How does an antibody grip a surface where acidic side chains, well solvated by water, lie beside small hydrophobic patches? It has to cover the greasy parts without burying charges that have no partner. That is the problem posed by this site on a RidA family protein from Actinomycetota.

The target: MVQPAGHYELYTTEQGWVFVSGQTGEDGDRLAPDLSAQTAQAIRNIATILEGAGASLEDVKKTTCFLANIDDFAEFNAAYARGMGTAKPARSTVGVAGLPDGALVEIEAWAFLRQ

The starting antibody Fv: VH: QVQLQESGPGLVKPSETLSLTCTVSGGSINSEHDQWGWIRQPPGKGLEWIGSIVHNGNALYNPSLKSRVTISVDTSKNQFSLKMNSMTAADTAVYYCARRELKFRPRRNRPRPILKDYWGQGTLVTVSS VL: QSALTQPPSVSGAPGQRVAISCTGSSADIETFFNVHWYQQLPRTAPKLLIYGTNQRASGVPDRFSGSQSGTSASLVITGLQPEDEADYFCQSRDLKQKLRVFGTGTKVTVL

Computed backbone of the complex, before any changes:
């Protein structure tokens, strides 16, 4: 009876890999007020998902970061660095035509847990 | 709706092994997005994580206890257990079993993580000679 | 045991605002984003209040909120009520060892 909003999981795993669905900067039911706050919240959401999989940000090997406006790269990069802390995975950052619900950033992550 | 109940001895002699079981009702241990763990609290003191079964059945343990702790799952009985060797008076505590469930609730068409915790009521284990 | 330090106690009169800090002792803790907060009423199991630093768990009143600033996370209770008298613990993970770490605990007293 209940229709799912989309056909995907928060994360999936295969042979030590953890694939985390893209996260936007939602704080409860609202987007955080600006790009920096949205970036921090997206990373917190990723960390929460990784905790569920028995992983942490230090296990992330790759992120892909989607910006609503690529000209915001400098602000994004500063917030991303603060949010990732000592974790420094490979990263792609690209501008996109749009993100859901007016989000300014979305981040997906691939992590690896040594078996 | 999910309920957890600790069972096992309330009194253990020094140097013996503690065995506790957590029986889960209203849900299944085989959920992909859950962690099943043990936490203890000495009387009047703070909480200490002992260990958890995480995704894929792997166990993580508190390094200070790792040499003497084993956590295991019996999915056929919907139970998980704690075995702790070489008990001492310092191990006297209330022992809790707990489930941490990671869910998502999409806002329209977007996954967002939601955490829920379920704790047993705790069981006091006294180590005395 | 844990690397998360909390004040041992805070107090306030009914209706007031209290704040509880949770501070890591190492650089790895400065990057924790999974700070969770628990309330423990006397002789009961801990109850999750806040997860992921700032998300209220189901059924938790709006007067409880969480935030982070720099190396410290904070739990704030506004409109303090007598039933809020309890012990409060933060919990996070050491990023490298994946160790769950509970804070030292804070007793909230309602005057």
């Amino acid at each position: 009876m209940v229709q799912p909003a989309g056909h995907y999981e928060l994360y999936t795993t295969e042979q030590g890999w953890v694939f985390v669905s893209g996260q936007t900067g939602e704080d409860g039911d609202r987007l955080a007020p600006d790009l920096s706050a949205q970036t921090a919240q997206a990373i917190r959401n990723i960390a929460t998902i990784l905790e569920g999989a028995g992983a942490s940000l230090e296990d992330v090997k790759k992120t892909t970061c989607f910006l609503a406006n690529i000209d915001d790269f400098a602000e994004f990069n500063a917030a991303y660095a603060r949010g990732m802390g000592t974790a420094k995975p490979a990263r792609s950052t690209v501008g996109v035509a749009g993100l859901p619900d007016g989000a300014l950033v979305e981040i997906e992550a691939w992590a690896f847990l040594r078996q | 709706q999910v309920q957890l109940q600790e069972s096992g001895p309330g009194l253990v002699k020094p140097s013996e092994t503690l065995s506790l079981t957590c029986t889960v009702s209203g849900g299944s241990i085989n959920s992909e997005h859950d962690q099943w763990g043990w936490i203890r609290q000495p009387p009047g003191k703070g909480l200490e994580w002992i260990g958890s079964i995480v995704h894929n059945g792997n166990a993580l343990y508190n390094p200070s206890l790792k040499s003497r702790v084993t956590i295991s799952v019996d999915t056929s009985k919907n139970q998980f257990s704690l075995k702790m060797n070489s008990m001492t008076a310092a191990d006297t505590a209330v022992y809790y079993c707990a489930r941490r469930e990671l869910k998502f609730r999409p806002r329209r068409n977007r996954p967002r993580p939601i955490l829920k915790d379920y704790w047993g009521q705790g069981t006091l284990v006294t180590v005395s000679s | 045991q844990s690397a998360l330090t909390q004040p041992p106690s805070v107090s306030g009169a009914p209706g007031q605002r209290v704040a509880i800090s949770c501070t890591g002792s190492s650089a790895d803790i400065e990057t924790f984003f999974n700070v969770h907060w628990y309330q423990q009423l006397p002789r009961t199991a801990p109850k999750l209040l806040i997860y992921g630093t700032n998300q209220r768990a189901s059924g938790v009143p709006d007067r409880f909120s969480g935030s982070q600033s720099g190396t410290s996370a904070s739990l704030v209770i506004t409109g303090l009520q007598p039933e809020d008298e309890a012990d409060y613990f933060c919990q996070s993970r050491d990023l490298k060892q994946k160790l769950r770490v509970f804070g030292t605990g804070t007793k909230v007293t309602v005057l």

All structures and binding effects here are computed rather than measured, and may be mistaken. Antibody residues are marked HC (heavy chain) or LC (light chain), and unmarked residues are the target's. Numbering runs sequentially along each chain.

## Trial 1: Reworking CDR-H3

What happens when HC R100K, HC R107H, HC N109Q and HC P113Q arrive together? Predicted binding is greatly reduced. In the parent, the best design so far, HC R100 and HC R107 form salt bridges with E51 and D101, HC N109 hydrogen-bonds to G6 and Y8, and HC P113 rests on N45, T48 and I49. The variant cannot be placed reliably, so we cannot tell which change matters.

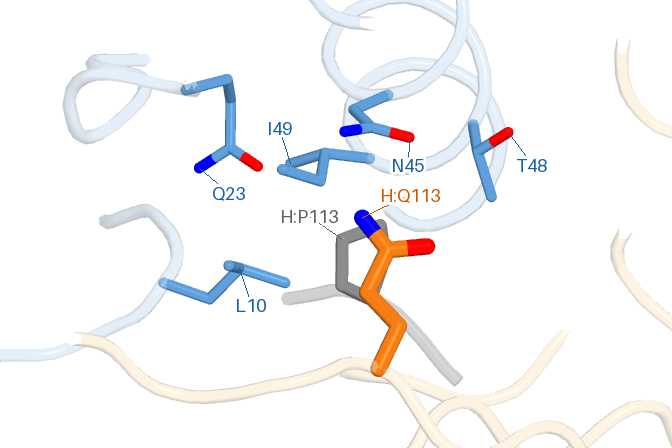
HC P113Q near target N45, T48 and I49, with the old side chain gray, the new one orange and target residues blue. Each close-up shows one of several predicted models, with close polar atoms joined by dashes; only those that persist from model to model count as bonds in the text.

## Trial 2: Changes across three loops

How do HC P111G, LC F33W, LC K96R and LC K98I fare? They reduce predicted binding. Glycine trades proline's packing against Y8 and L10 for a backbone hydrogen bond to Q23. Tryptophan keeps R44 but loses I43 and G83, arginine finds no lasting partner, and isoleucine gives up a salt bridge to D59. The antibody also shifts, parting HC R100 from E51, so no single cause stands out.

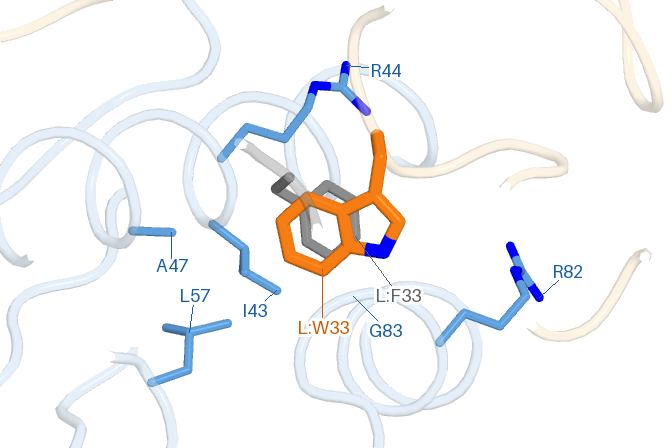
LC F33W beside target I43, R44 and G83.

## Trial 3: A shorter amide

Does removing one methylene in CDR-L2, with LC Q55N, matter? Yes, predicted binding is reduced. Glutamine hydrogen-bonds to D27 and the backbone of G28, whereas asparagine only grazes them. In this parent, the shorter amide probably lacks the reach.

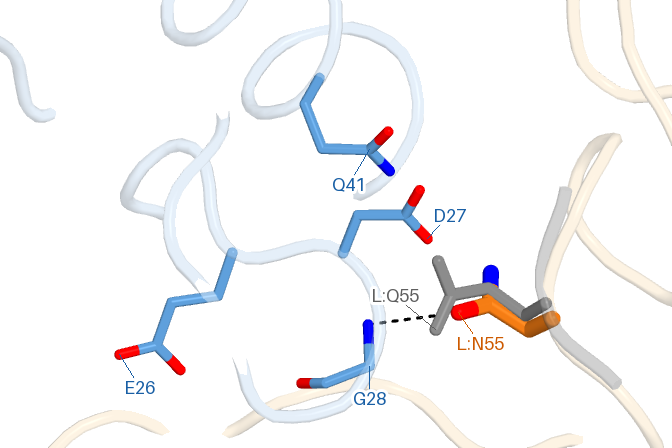
LC Q55N beside target D27 and G28.

## Trial 4: Tyrosines in the light chain

What about HC L60E, HC F104L, LC H36Y and LC N54Y? Predicted binding is again reduced. HC E60 finds no partner, HC L104 adds Y8 to its L10 contact, and LC Y36 preserves a hydrogen bond to E51. LC Y54 leans on R44 instead of bonding to Q41, and HC R112 loses its salt bridge to D29. The polar losses may outweigh the added packing.

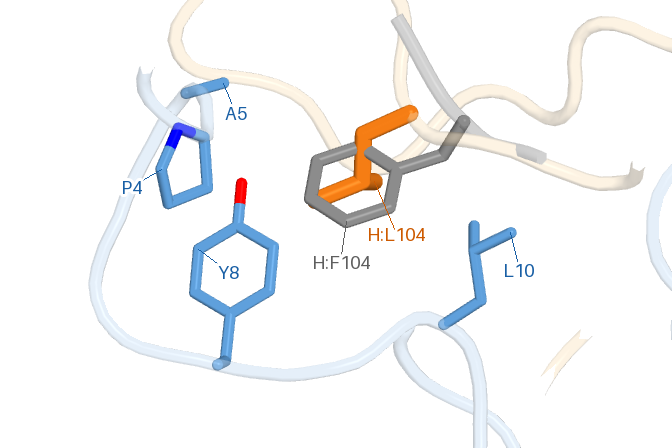
HC F104L near target Y8 and L10.

## Trial 5: An acid in CDR-H3

Suppose the only mutation is HC L102E: what follows? A large reduction in predicted binding. Leucine nestles against L10, Y11 and I49, a largely hydrophobic patch. The variant yields no trustworthy structure, but a carboxylate here would probably shed water and gain little in return.

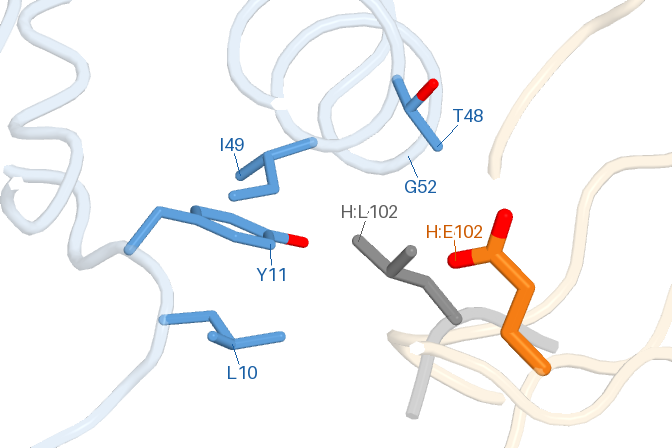
HC L102E among target L10, Y11 and I49.

## Trial 6: Larger light-chain residues

What do LC T31I, LC N34F, LC N54Y and LC L95F do together? They sharply reduce predicted binding and leave the binding mode uncertain. In the parent, LC N34 hydrogen-bonds to T48, E51 and the A47 backbone, and LC N54 to Q41. A phenyl ring cannot make such bonds, which makes LC N34F a plausible but unproven contributor.

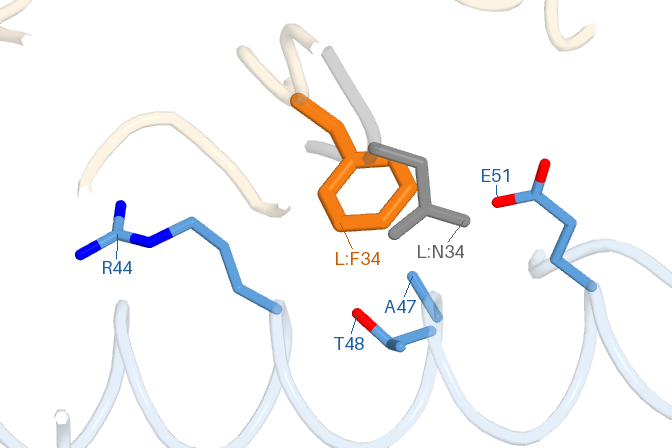
LC N34F facing target A47, T48 and E51.

## Trial 7: Tryptophans and CDR-L2

And HC L102W, LC G52P, LC N54D and LC L95W? Predicted binding is greatly reduced, with no dependable placement. Tryptophan might crowd the patch under HC L102 or disturb the backbone hydrogen bond from LC L95 to S56. Proline could equally strain CDR-L2, and this trial cannot separate these possibilities.

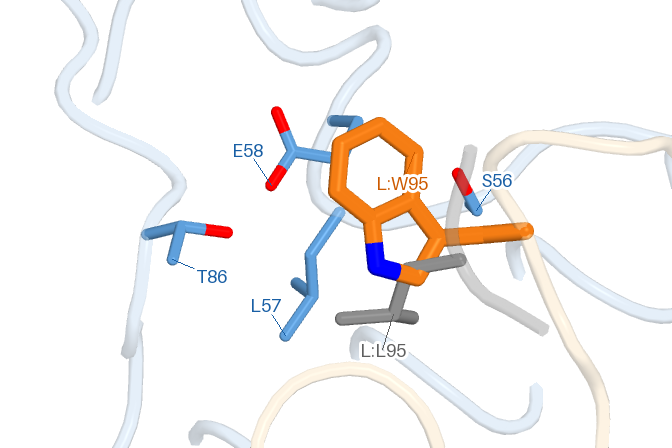
LC L95W laid onto the parent's pose, near target S56 and E58.

## Trial 8: Lysine to tryptophan

How does LC K98W, in CDR-L3, behave alone? It strongly reduces predicted binding. Lysine lies against A55 and pairs with D59. The variant's contacts cannot be read with confidence, but the missing charge, the bulky ring or both are likely responsible.

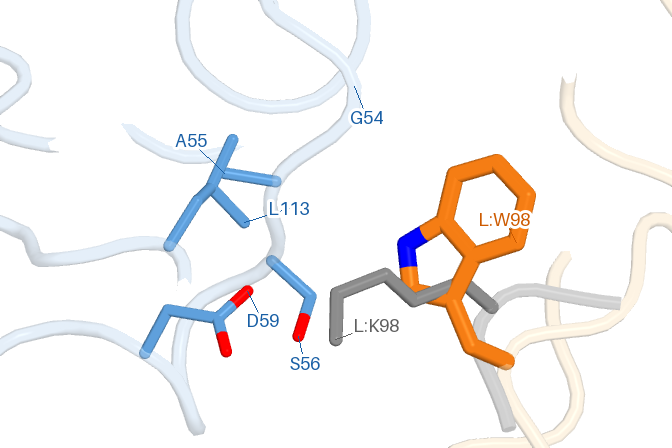
LC K98W laid onto the parent's pose, near target A55 and D59.

## Trial 9: Arginine to leucine

What if the same loop takes LC R93L? Predicted binding is improved. Arginine lies against E51 and hydrogen-bonds to the A55 backbone, while leucine touches S56. New packing appears elsewhere: HC Q35 against G52, HC L60 against G54 and HC F104 against A5. Perhaps the smaller side chain lets the heavy chain settle more closely. This variant becomes the parent.

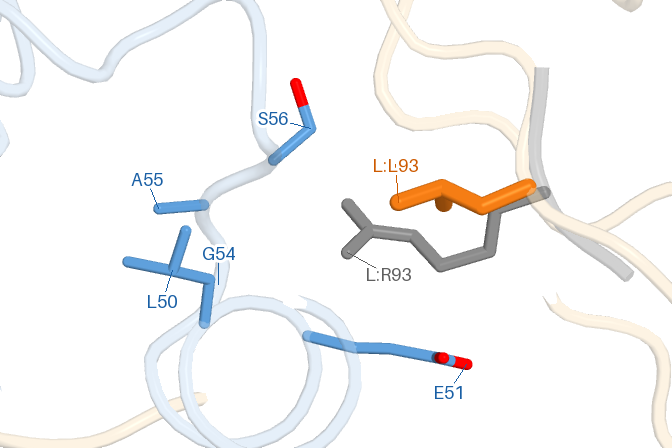
LC R93L near target E51, A55 and S56.

## Trial 10: Arginines and branched side chains

Where do HC N58R, HC P113I, LC F32V and LC K98R take us? To greatly reduced predicted binding. HC R58 gains contacts with G54 and L113, and LC R98 keeps the D59 salt bridge. However, HC I113 loses T48, and valine abandons the surface that LC F32 covers, including I43, A47 and L57. The lost packing may be the cause, though neither mutation is tested alone.

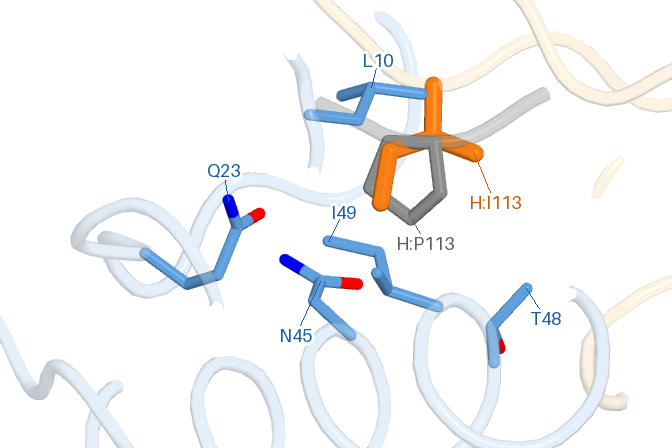
HC P113I beside target N45, T48 and I49.

## Trial 11: Proline to isoleucine

Does HC P111I in CDR-H3 make a difference? Predicted binding is essentially unchanged, so the parent stays. Isoleucine covers Y8 and L10 as proline does, though the backbone hydrogen bond to Q23 disappears. Polar contacts elsewhere come and go, apparently with little net effect.

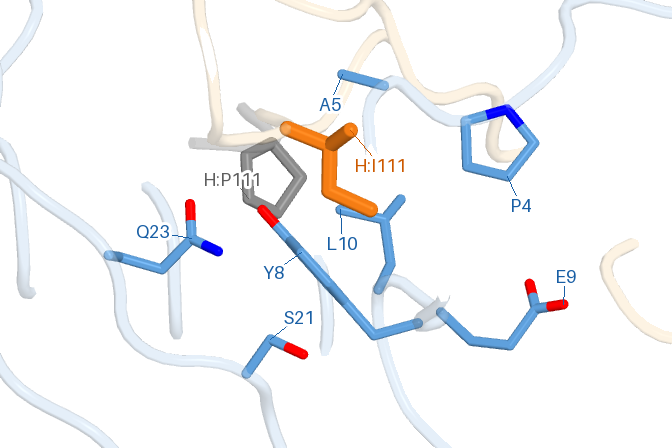
HC P111I near target Y8, L10 and Q23.

## Trial 12: Moving aromatic rings

What comes of HC K103Y, HC F104L, HC P111F and LC K98N? Predicted binding is reduced by a wide margin. Tyrosine reaches V2 and leucine swaps A5 for Y8, but phenylalanine loses L10 and Q23, and asparagine forfeits the D59 salt bridge. As in trial 2, the antibody moves and HC R100 leaves E51, suggesting that these ion pairs help position it.

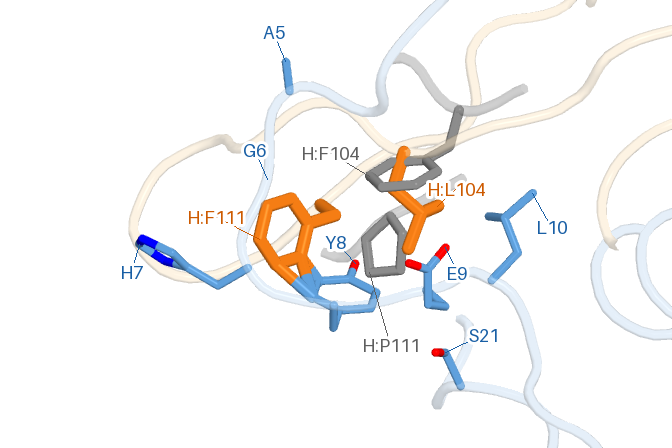
HC P111F and HC F104L around target Y8 and L10.

## Trial 13: Familiar mutations in new company

How about HC H55D and HC R107S alongside HC P111I and LC Q55N? This set leaves predicted binding about unchanged and is not kept. Aspartate bonds to Y11, replacing histidine's packing against T13 and A53. Serine replaces an arginine that now has no stable partner, and isoleucine covers Y8, E9 and L10. LC N55 manages a hydrogen bond to the G28 backbone this time, so its cost may depend on its surroundings.

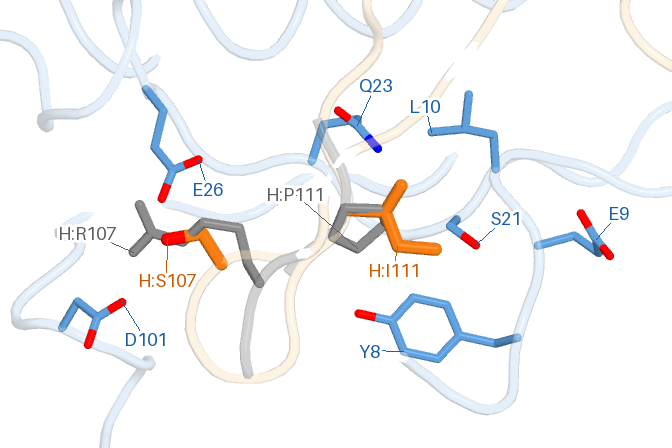
HC P111I and HC R107S with target Y8, L10, Q23 and D101.

## Trial 14: Lysines in CDR-H1 and CDR-H2

What would you expect from HC E32K, HC N56K, LC E30D and LC L95P? Together they improve predicted binding. HC E32 sits close to another acid, E9, and lysine turns that likely repulsion into a salt bridge. HC K56 adds a hydrogen bond to T13. LC P95 retains the backbone bond to S56, while LC D30 stays unengaged. The charge reversal is an attractive explanation, but it is not isolated. All four mutations enter the parent.

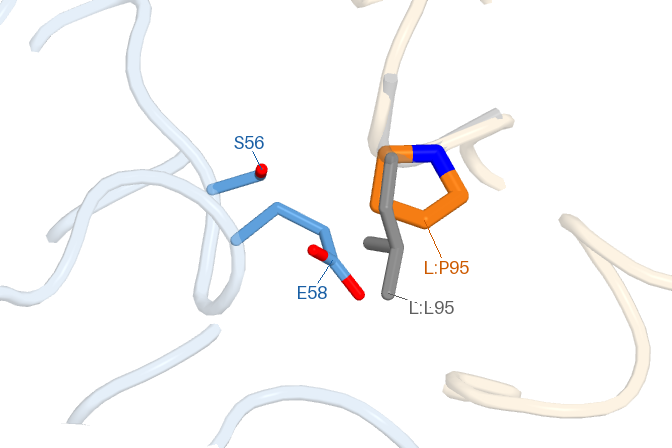
LC L95P beside target S56 and E58.

## Trial 15: Smaller side chains and a tyrosine

How does this parent respond to HC F104A, HC R112Y, LC T31G and LC Q55N? Predicted binding remains roughly unchanged, and the parent is retained. Alanine still touches L10, glycine loses T86, and asparagine loses the bonds to D27 and G28. Tyrosine gives up salt bridges to E26 and D29, but HC R107 and HC R105 take them over. This arginine-rich loop seems able to compensate.

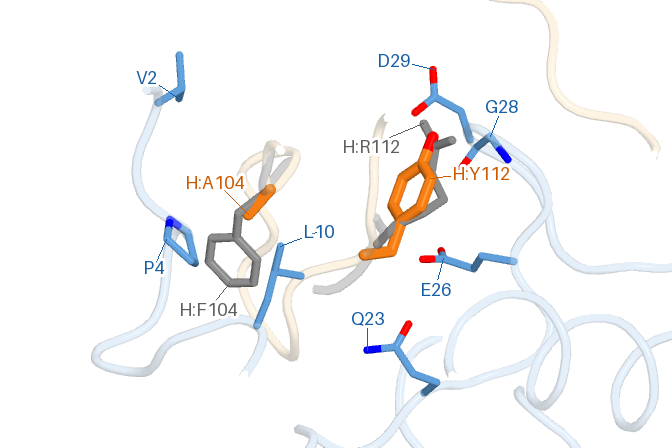
HC R112Y and HC F104A with target L10, E26, G28 and D29.

## Trial 16: CDR-H3 and CDR-L2 together

Which way do HC R100L, HC P111N, HC L115F and LC G52H push? Predicted binding is reduced, despite new contacts. Asparagine bonds to the backbone of A5 and Y8, phenylalanine spreads from T48 onto E51 and G52, and histidine hydrogen-bonds to E51. Yet leucine cannot form arginine's salt bridge with E51, and HC K32 parts from E9. The additions apparently fail to replace those pairs.

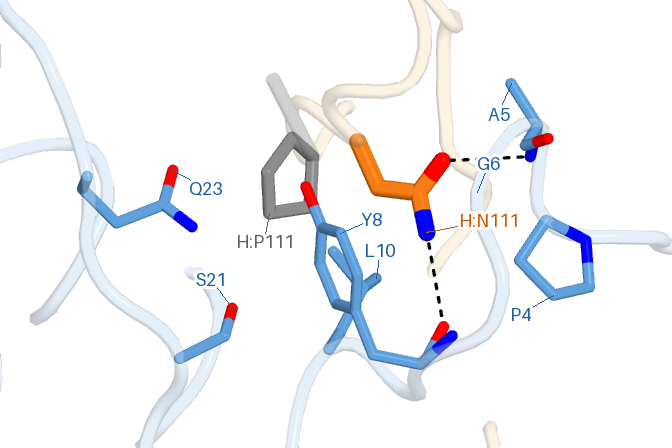
HC P111N near target P4, A5, Y8 and L10.

## Trial 17: Proline to leucine

What does HC P106L do in CDR-H3? It leaves predicted binding practically unchanged, so the proline stays. Proline touches P4 and A5, leucine only A5, which suggests that the P4 contact contributes little.

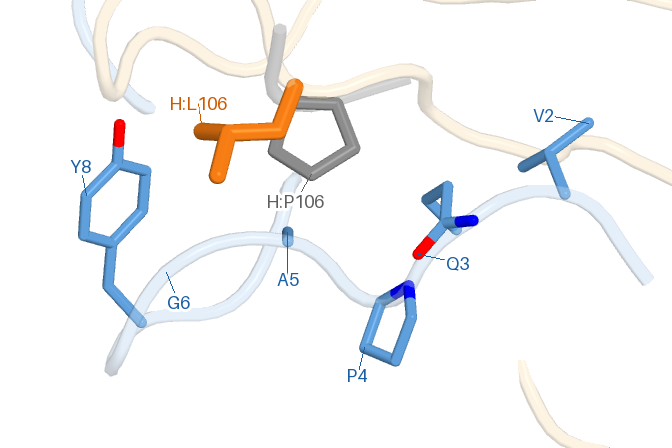
HC P106L beside target P4 and A5.

## What does this target want?

The best design comes from trial 14 and carries HC E32K, HC N56K, LC E30D, LC R93L and LC L95P. Its predicted binding is greatly improved over the start, although confidence in the modelled interface is only moderate.

Its sequence: VH: QVQLQESGPGLVKPSETLSLTCTVSGGSINSKHDQWGWIRQPPGKGLEWIGSIVHKGNALYNPSLKSRVTISVDTSKNQFSLKMNSMTAADTAVYYCARRELKFRPRRNRPRPILKDYWGQGTLVTVSS VL: QSALTQPPSVSGAPGQRVAISCTGSSADIDTFFNVHWYQQLPRTAPKLLIYGTNQRASGVPDRFSGSQSGTSASLVITGLQPEDEADYFCQSLDPKQKLRVFGTGTKVTVL

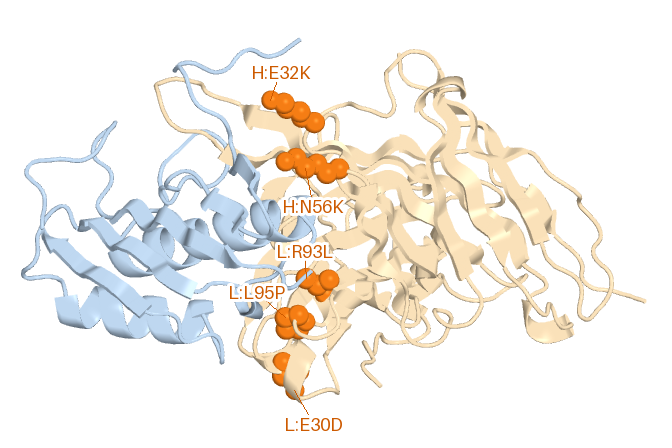
The final complex, with the target pale blue, the antibody pale orange and side chains that differ from the start as orange spheres.

The predictions favor a hydrophobic contact ringed by matched charges. Single mutations give the clearest evidence: leucine at HC 102 against L10, Y11 and I49, lysine at LC 98 facing D59, and leucine in preference to arginine at LC 93. Glutamine at LC 55 reaches D27 and G28, though some combinations tolerate asparagine.

Grouped mutations suggest, less firmly, arginine at HC 100 for E51, lysines at HC 32 and HC 56 for E9 and T13, and small polar residues at LC 34 and LC 54. They also support keeping HC P113 and LC F32 against the target's helical face. There is more freedom at HC 106, which accepts leucine, and HC 111, which accepts isoleucine.

What should a designer avoid? The predictions disfavor an acid on the hydrophobic patch, bulky rings in place of paired polar side chains, and extra packing that leaves E51 or D59 without a positive partner.